# Side-chain changes in a minibinder against a CheW-like domain

The starting design is a 73-residue minibinder that lays two helices against strands and loops of its target, a CheW-like domain-containing protein.

Target sequence: MLYLLFQLDGDRYALNVAQIAEVLPLAATKSIPGTPAWVAGVIERHGAPVPVIDVPQLALGRPARPLRSTRLVLVRYEAGIRGDDAPLLGLVLEHATHTRRIDDASFAASGVATPDARWLGPVASLDDGLVQRVDTEAMLDAHVRALLFPAAVG

Starting binder: GKLSLKEQFKIVAESLIEQALEDLKDGEIDDEEFYEIFDDLFELSSAILKNKGVNIPAKQLKKEMKKFIKENQ

Computed backbone of the complex, before any changes:
Amino acid sequence: MLYLLFQLDGDRYALNVAQIAEVLPLAATKSIPGTPAWVAGVIERHGAPVPVIDVPQLALGRPARPLRSTRLVLVRYEAGIRGDDAPLLGLVLEHATHTRRIDDASFAASGVATPDARWLGPVASLDDGLVQRVDTEAMLDAHVRALLFPAAVG
Amino acid sequence: GKLSLKEQFKIVAESLIEQALEDLKDGEIDDEEFYEIFDDLFELSSAILKNKGVNIPAKQLKKEMKKFIKENQ
Repeated sequence: MLYLLFQLDGDRYALNVAQIAEVLPLAATKSIPGTPAWVAGVIERHGAPVPVIDVPQLALGRPARPLRSTRLVLVRYEAGIRGDDAPLLGLVLEHATHTRRIDDASFAASGVATPDARWLGPVASLDDGLVQRVDTEAMLDAHVRALLFPAAVG
Repeated sequence: GKLSLKEQFKIVAESLIEQALEDLKDGEIDDEEFYEIFDDLFELSSAILKNKGVNIPAKQLKKEMKKFIKENQ
């Protein structure tokens, strides 16, 4: 499958391109009071608000760096997406500049439990190092999901 | 309603164009520097469109961006 690669402090991660609606330059967000620090805020897209997650803040406890290689990646968040009905979630990702084809059979269980980071998936050993697949549907707990997508919680 | 190829191109490239105009207005970069620095965004946008069954080459996206920037200088 085709994956967008990104990094967290030099470690590589893969996001399935099938889940990606758009890749944008980094943009300023409007803060949402009462959300965790790793919720960067909202942006406006085609007249609608899109909630944005600061992934370095979520994963590492530090804000995303405003590098030119830092991207705002819009993903379809809810399974069962049909045309344009899926809610969008923005992800701020560092070094999100390249796609790579990775055979799904190359991914194996990491052997490490990450209960506080369920969005961390299996690992592939590529010719130039390790890549860990991410599950964007697992990035939000039920409480934060209800805050960010109140109409979608049905 | 199926969107035309040009309409689908505009949707994907919209934020690239907005950011380019902001950076150019601020004098942060010139046209040639912008296209070199953001070349990966055109490749990424082309790959995303192709994964959705829309085949717009990265060179075509870049060409339309250059045209749009020139028309808005």

On binder helix 1, Ser15 hydrogen-bonds to target Arg45, while Leu16 and Gln19 rest against target Pro25. Helix 2 contributes a hydrophobic stripe of Leu41, Leu44 and Ile48, and its Asp40 forms a salt bridge with target Arg71. Binder Lys52 bonds to the backbone of target Ala21 but lies near another positive charge, target Arg76.

All structures and binding effects described here are computed predictions, not measurements. Residues belong to the binder unless marked as the target's.

## Round 1: p.Leu41Lys and p.Leu44Ala

With these two helix 2 changes, predicted affinity decreases. Leu41 originally touches target Pro25, and Leu44 meets target Leu4, Thr97 and His98. The variant cannot be placed reliably, but adding a charge and shortening a side chain plausibly weakens the hydrophobic stripe.

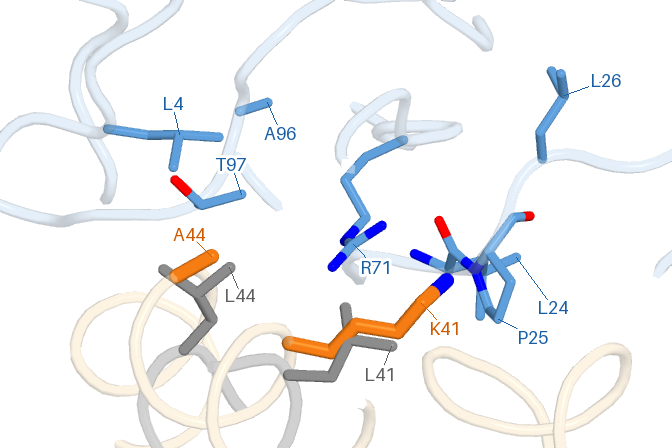
Changes p.Leu41Lys and p.Leu44Ala are overlaid on the earlier pose near target Leu4, Pro25 and Thr97, with old side chains gray, new ones orange and target residues blue. The close-ups each come from a single predicted structure, whose polar contacts are dashed; the discussion ignores those that don't recur across predictions.

## Round 2: p.Glu14Lys and p.Ile37Glu

Reversing the charge at 14 and adding an acid at 37 decreases predicted affinity. Glu14 has no stable target partner, Ile37 only grazes target Arg68, and the variant has no dependable pose. The contacts leave this loss unexplained.

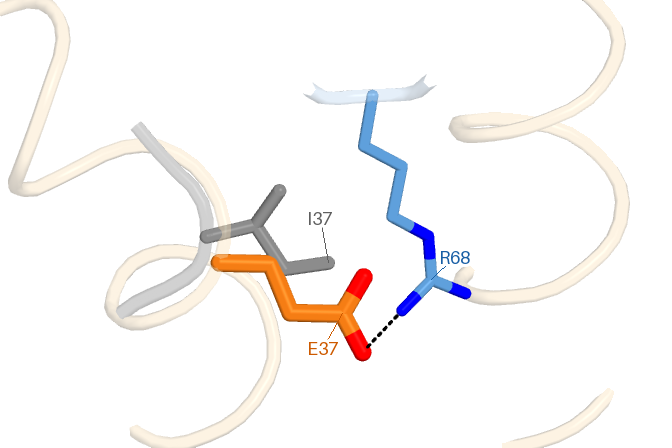
Change p.Ile37Glu is shown beside target Arg68.

## Round 3: p.Ile11Tyr, p.Gln19Met and p.Ala47Val

Predicted affinity increases greatly with this trio, making it the best design so far. Tyr11 lies against target His46, which isoleucine only brushed. Met19 keeps glutamine's contact with target Pro25 and adds target Val23, Leu24 and Arg71. On helix 2, Val47 nestles against target Leu2 and Val17, where alanine hardly reached the surface.

The binder also shifts: Ser15 bonds to the backbone of target Val23, Asp26 pairs with target Arg68, and Leu16 leaves target Pro25. Fuller nonpolar packing probably helps, although no single change can take the credit.

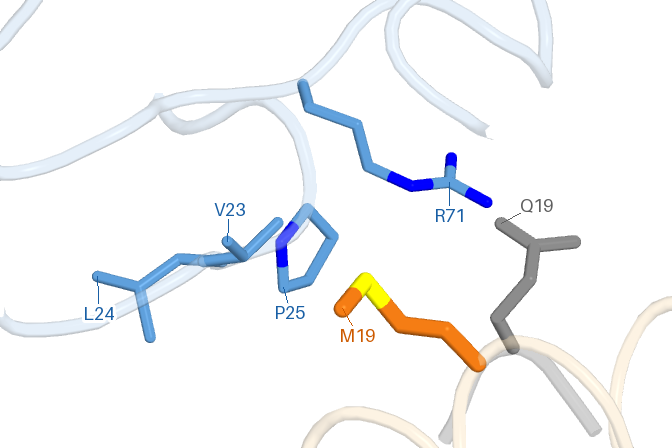
Change p.Gln19Met appears among target Val23, Leu24, Pro25 and Arg71, with the old binder overlaid on the new pose.

## Round 4: p.Glu43Met, p.Ile48Phe and p.Lys52Trp

These helix 2 changes sharply decrease predicted affinity. Beforehand, Glu43 touches target Leu2, Ile48 meets target Ile20 and Ala21, and Lys52 also rests on that alanine. No reliable pose emerges afterward. The aromatic rings may be too bulky here, or the lost acid may matter.

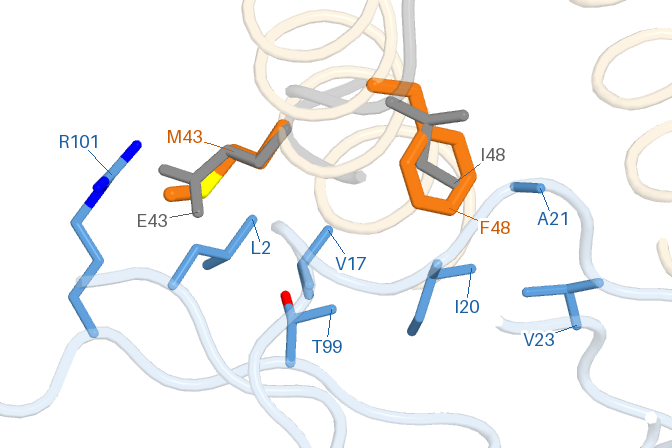
Changes p.Ile48Phe and p.Glu43Met are overlaid on the earlier pose near target Leu2, Ile20, Ala21 and Arg101.

## Round 5: p.Ile48Met and p.Lys52Ser

Predicted affinity is about unchanged, and the pair is not kept. Met48 retains target Ile20 while trading target Ala21 for target Glu22 and Val23. Ser52 gives up lysine's packing on target Ala21 and hydrogen-bonds to target Arg76. Elsewhere, Asp26 loses its packing against target Arg68. Gains and losses may cancel.

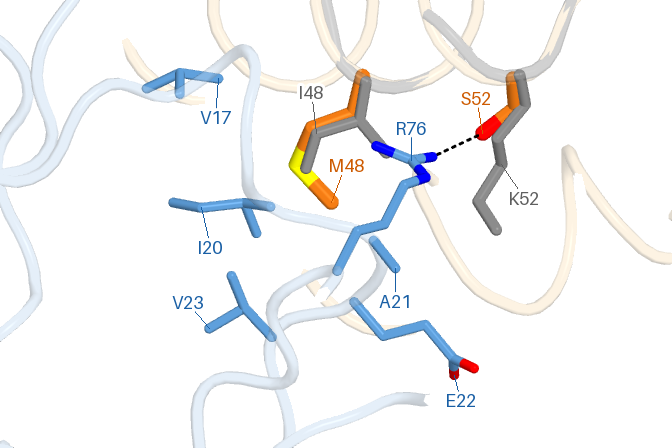
Changes p.Ile48Met and p.Lys52Ser are shown with target Ile20, Ala21, Glu22, Val23 and Arg76.

## Round 6: p.Glu22Gln and p.Glu43Tyr

Replacing both glutamates brings a large decrease in predicted affinity. Glu22 only skims target Arg68, whereas Glu43 sits against target Leu2. The variant's placement is uncertain. Losing negative charge near an arginine-rich surface could hurt, as could fitting a ring at 43.

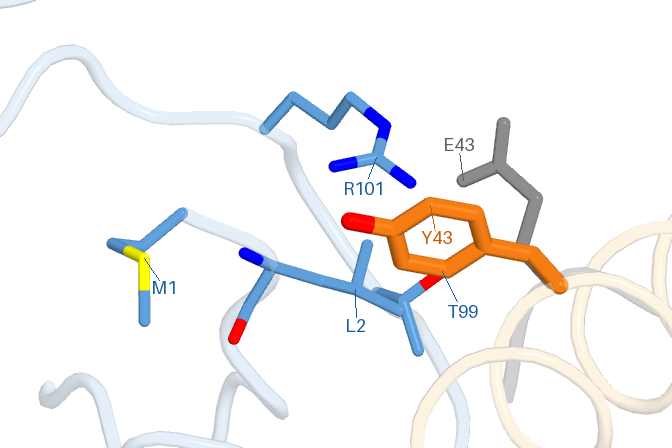
Change p.Glu43Tyr is overlaid on the earlier pose near target Leu2, Thr99 and Arg101.

## Round 7: p.Tyr11Met, p.Leu44Ile and p.Asn51Trp

Together, these changes decrease predicted affinity steeply. Each replaces an interface residue: Tyr11 against target His46, Leu44 against target Val17 and Thr99, and Asn51 bonded to the backbone of target Ala18. Without a trustworthy new pose, the lost ring at 11, altered branching at 44 and added bulk at 51 all remain possible causes.

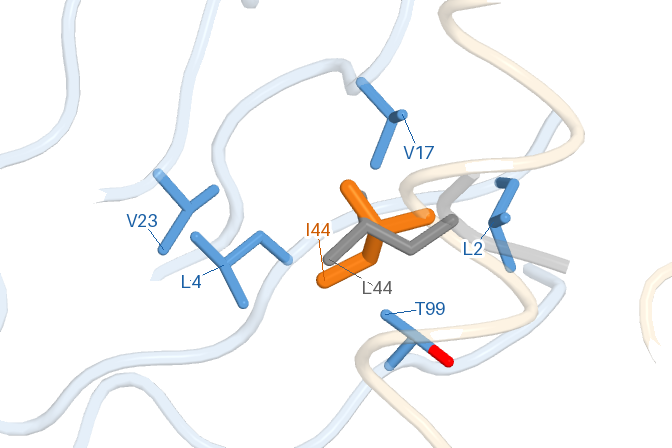
Change p.Leu44Ile is shown among target Leu2, Leu4, Val17, Val23 and Thr99.

## Round 8: p.Asp26Ser and p.Lys52Asn

Predicted affinity increases, and both changes carry forward. Where lysine simply leaned on target Ala21, Asn52 hydrogen-bonds to that residue's backbone and to target Arg76. A neutral amide can both donate and accept hydrogen bonds, which probably suits this spot better than a positive charge.

Ser26 still touches target Arg68 but loses aspartate's salt bridge. Meanwhile, Asp23 pairs with target Arg71, and Asn51 adds bonds to the backbone of target Val17 and Ile20. Ser15 loses its bond to target Val23, and Glu28 its contact with target Arg68.

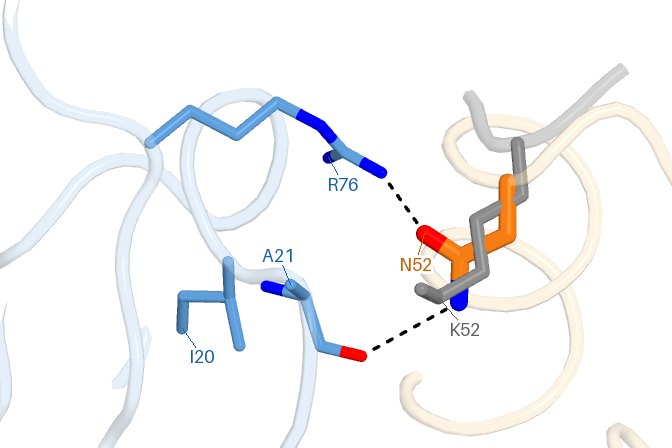
Change p.Lys52Asn is shown beside target Ile20, Ala21 and Arg76.

## Round 9: p.Leu16Met and p.Asn51Met

With methionine at both positions, predicted affinity decreases greatly. Met16 preserves leucine's contact with target Val23. Met51 still touches target Ala18 but loses asparagine's bonds to the backbone of target Val17, Ala18 and Ile20. Neighboring Asn52 also releases target Ala21. Position 51 is the likelier cause, since methionine cannot reproduce an amide's hydrogen bonding.

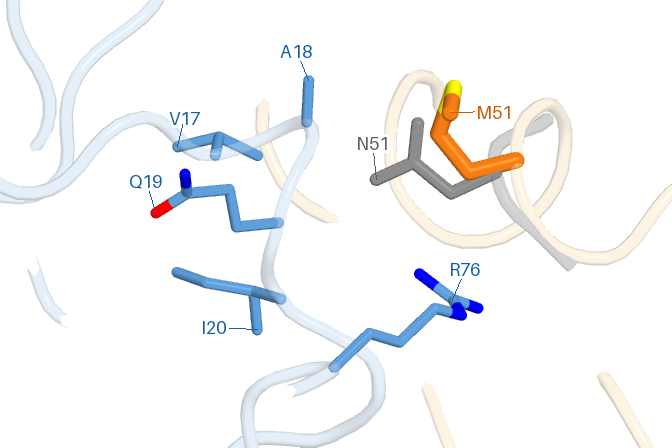
Change p.Asn51Met appears with target Val17, Ala18, Ile20 and Arg76.

## Round 10: p.Leu3Gln and p.Val47Glu

This pair leaves predicted affinity roughly level and is set aside. In the N-terminal loop, Gln3 only brushes target His46, where leucine made fuller contact. Glu47 keeps valine's contacts with target Leu2 and Val17, perhaps because its methylene groups supply enough nonpolar surface.

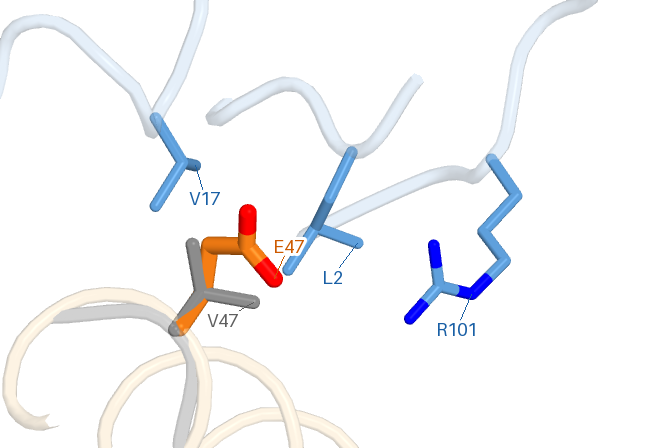
Change p.Val47Glu is shown near target Leu2, Val17 and Arg101.

## Round 11: p.Leu5Pro and p.Glu22Asp

An increase in predicted affinity makes this the best design so far. Neither leucine nor proline at 5 has a steady target contact, and either acid at 22 merely grazes target Arg68. Asp23 switches its salt bridge from target Arg71 to target Arg68. Proline may suit the start of helix 1, but the contacts do not clearly explain the gain.

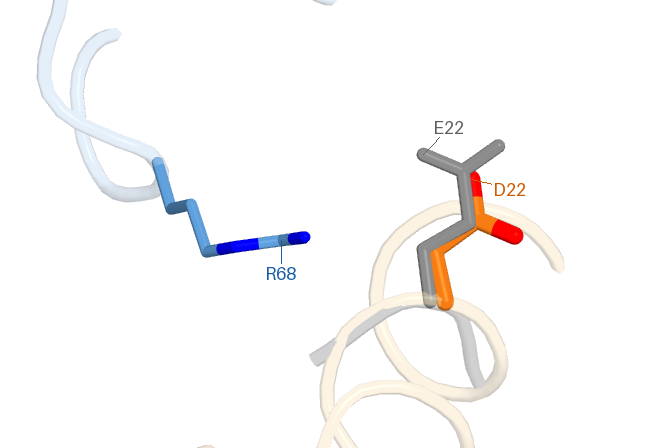
Change p.Glu22Asp is shown beside target Arg68.

## Round 12: p.Val47Glu and p.Asn52Asp

Introducing these two acids decreases predicted affinity sharply. Glu47 exchanges valine's packing on target Leu2 and Val17 for a salt bridge with target Arg101. Asp52 loses the bonds to target Ala21 and Arg76, while Asn51 lets go of target Ala18.

Because Glu47 is tolerated in round 10, suspicion falls on Asp52. Its side chain cannot donate a hydrogen bond to a backbone carbonyl, and here it forms no compensating salt bridge.

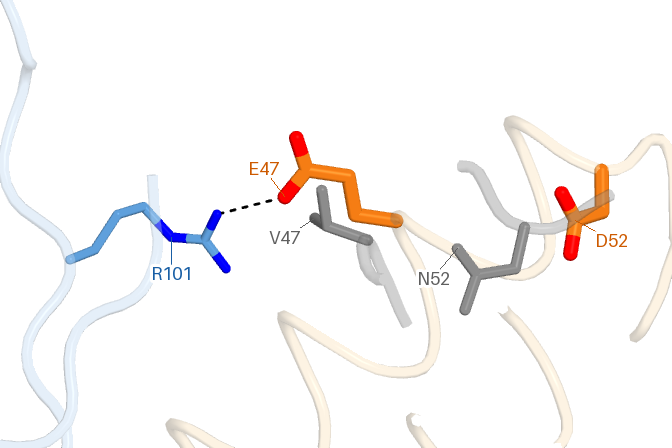
Changes p.Val47Glu and p.Asn52Asp appear with target Arg101, with the old binder overlaid on the new pose.

## Round 13: p.Leu44Lys and p.Asn52Tyr

Predicted affinity decreases greatly with this pair. Leu44's contacts with target Val17 and Thr99 suggest that lysine would partly bury a charge. Tyrosine may also be too large to mimic Asn52's bonds to target Ala21 and Arg76. Both readings are tentative, as the variant finds no convincing pose.

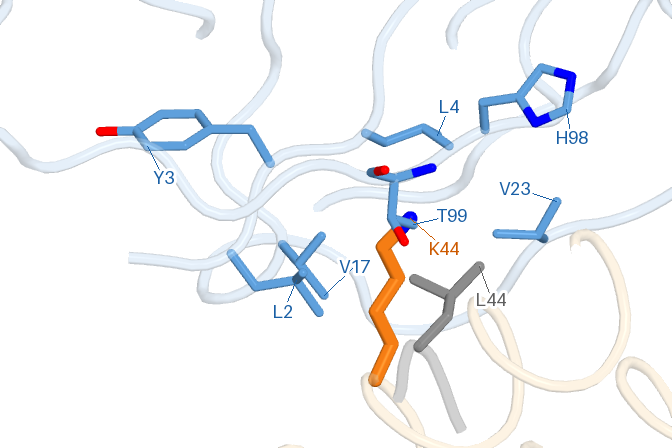
Change p.Leu44Lys is overlaid on the earlier pose among target Leu2, Leu4, Val17 and Thr99.

## Round 14: p.Leu3His, p.Asp23Lys and p.Asn51Tyr

The three changes produce a large decrease in predicted affinity. His3 loses leucine's contact with target His46, and Lys23 forfeits the salt bridge to target Arg68. Tyr51 lies against target Leu2, Val17 and Ala18 but lacks asparagine's bonds to the target backbone. The binder shifts, taking Leu16 and Met19 off target Val23. The new packing apparently cannot repay these losses.

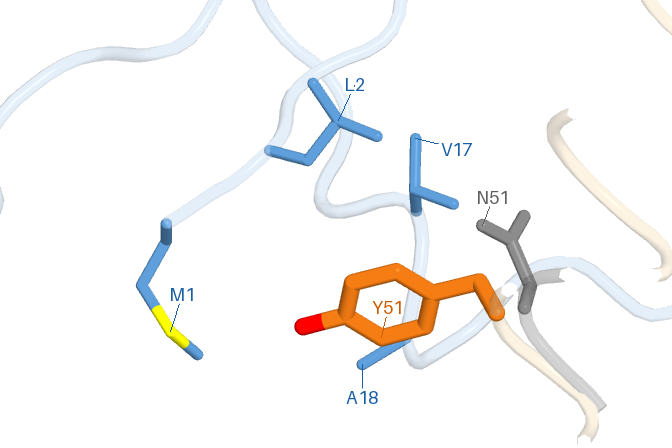
Change p.Asn51Tyr appears near target Leu2, Val17 and Ala18, with the old binder overlaid on the new pose.

## Round 15: p.Met19Ile, p.Asp22Glu and p.Ser26Asp

These helix 1 changes decrease predicted affinity. Ile19 retains target Pro25 and Arg71 but no longer reaches target Val23 and Leu24. Position 22 still only skims target Arg68, Asp26 regains its salt bridge to that arginine, and Asn51 loses its bond to target Val17. Isoleucine's shorter reach may contribute, though the other changes also undo parts of earlier improvements.

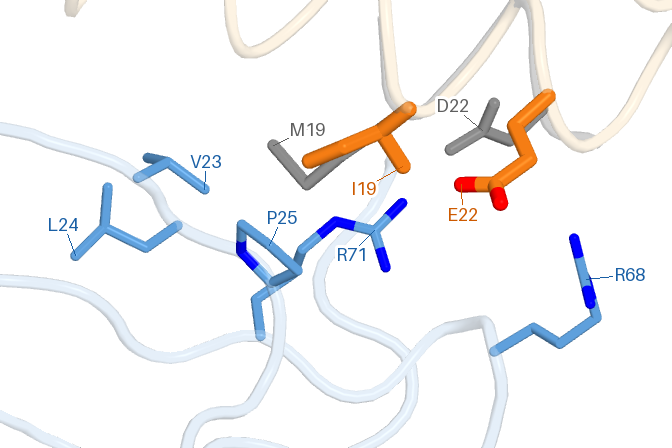
Changes p.Met19Ile and p.Asp22Glu are shown with target Val23, Leu24, Pro25, Arg68 and Arg71.

## Round 16: p.Met19Gln and p.Ser26Glu

With glutamine at 19 and glutamate at 26, predicted affinity decreases. Gln19 hydrogen-bonds to target Arg71 and the backbone of target Val23, but loses methionine's packing on target Val23 and Leu24. Glu26 contacts target Arg68 more fully than serine does. Elsewhere, Asp40 loses its bond to target His98, and Asn51 its bond to target Val17. Broad nonpolar contact seems more valuable at 19 than added hydrogen bonds.

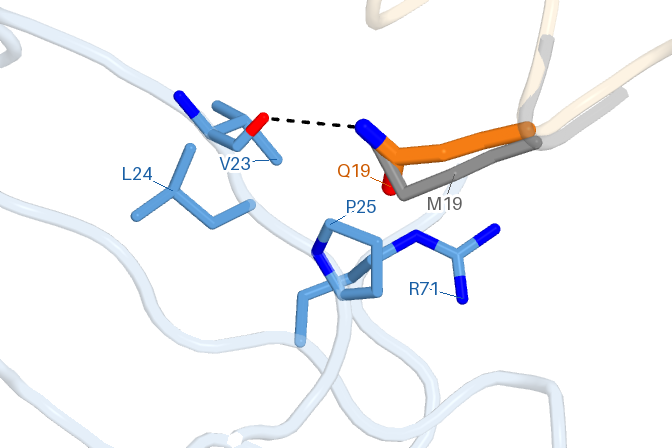
Change p.Met19Gln is shown among target Val23, Leu24, Pro25 and Arg71.

## The best design overall

The round 11 design ranks highest, with a confidently modelled interface and far greater predicted affinity than the start. It carries p.Leu5Pro, p.Ile11Tyr, p.Gln19Met, p.Glu22Asp, p.Asp26Ser, p.Ala47Val and p.Lys52Asn.

Final binder: GKLSPKEQFKYVAESLIEMALDDLKSGEIDDEEFYEIFDDLFELSSVILKNNGVNIPAKQLKKEMKKFIKENQ

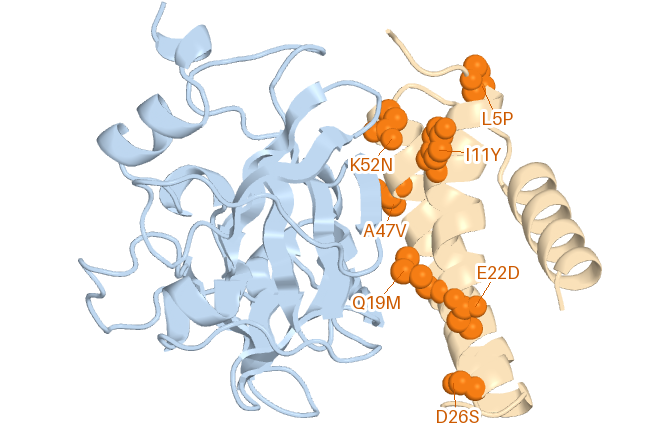
The whole final complex shows the target in pale blue and the binder in pale orange, with side chains that differ from the start as orange spheres.

## What this target wants from a binder

The predictions favor a hydrophobic center. On helix 1, that means a long, flexible Met19 across target Val23, Leu24 and Pro25, supported by Leu16 and by an aromatic Tyr11 against target His46. On helix 2, aliphatic Leu44, Val47 and Ile48 cover target Leu2, Val17 and Ile20, with some latitude at 47 and 48.

Beside this center, they favor small amides, Asn51 and Asn52, that hydrogen-bond to the target backbone. Acids complete the interface: Asp23 with target Arg68, Asp40 with target His98 and Thr99, and Glu43 with target Arg101.

Because the changes come in groups, preferences at single positions remain inferences. With that caution, the predictions argue against replacing Met19, Glu43, Leu44 or Asn51, placing aromatic rings at 48, 51 or 52, and putting an acid at 52 or a positive charge at 23.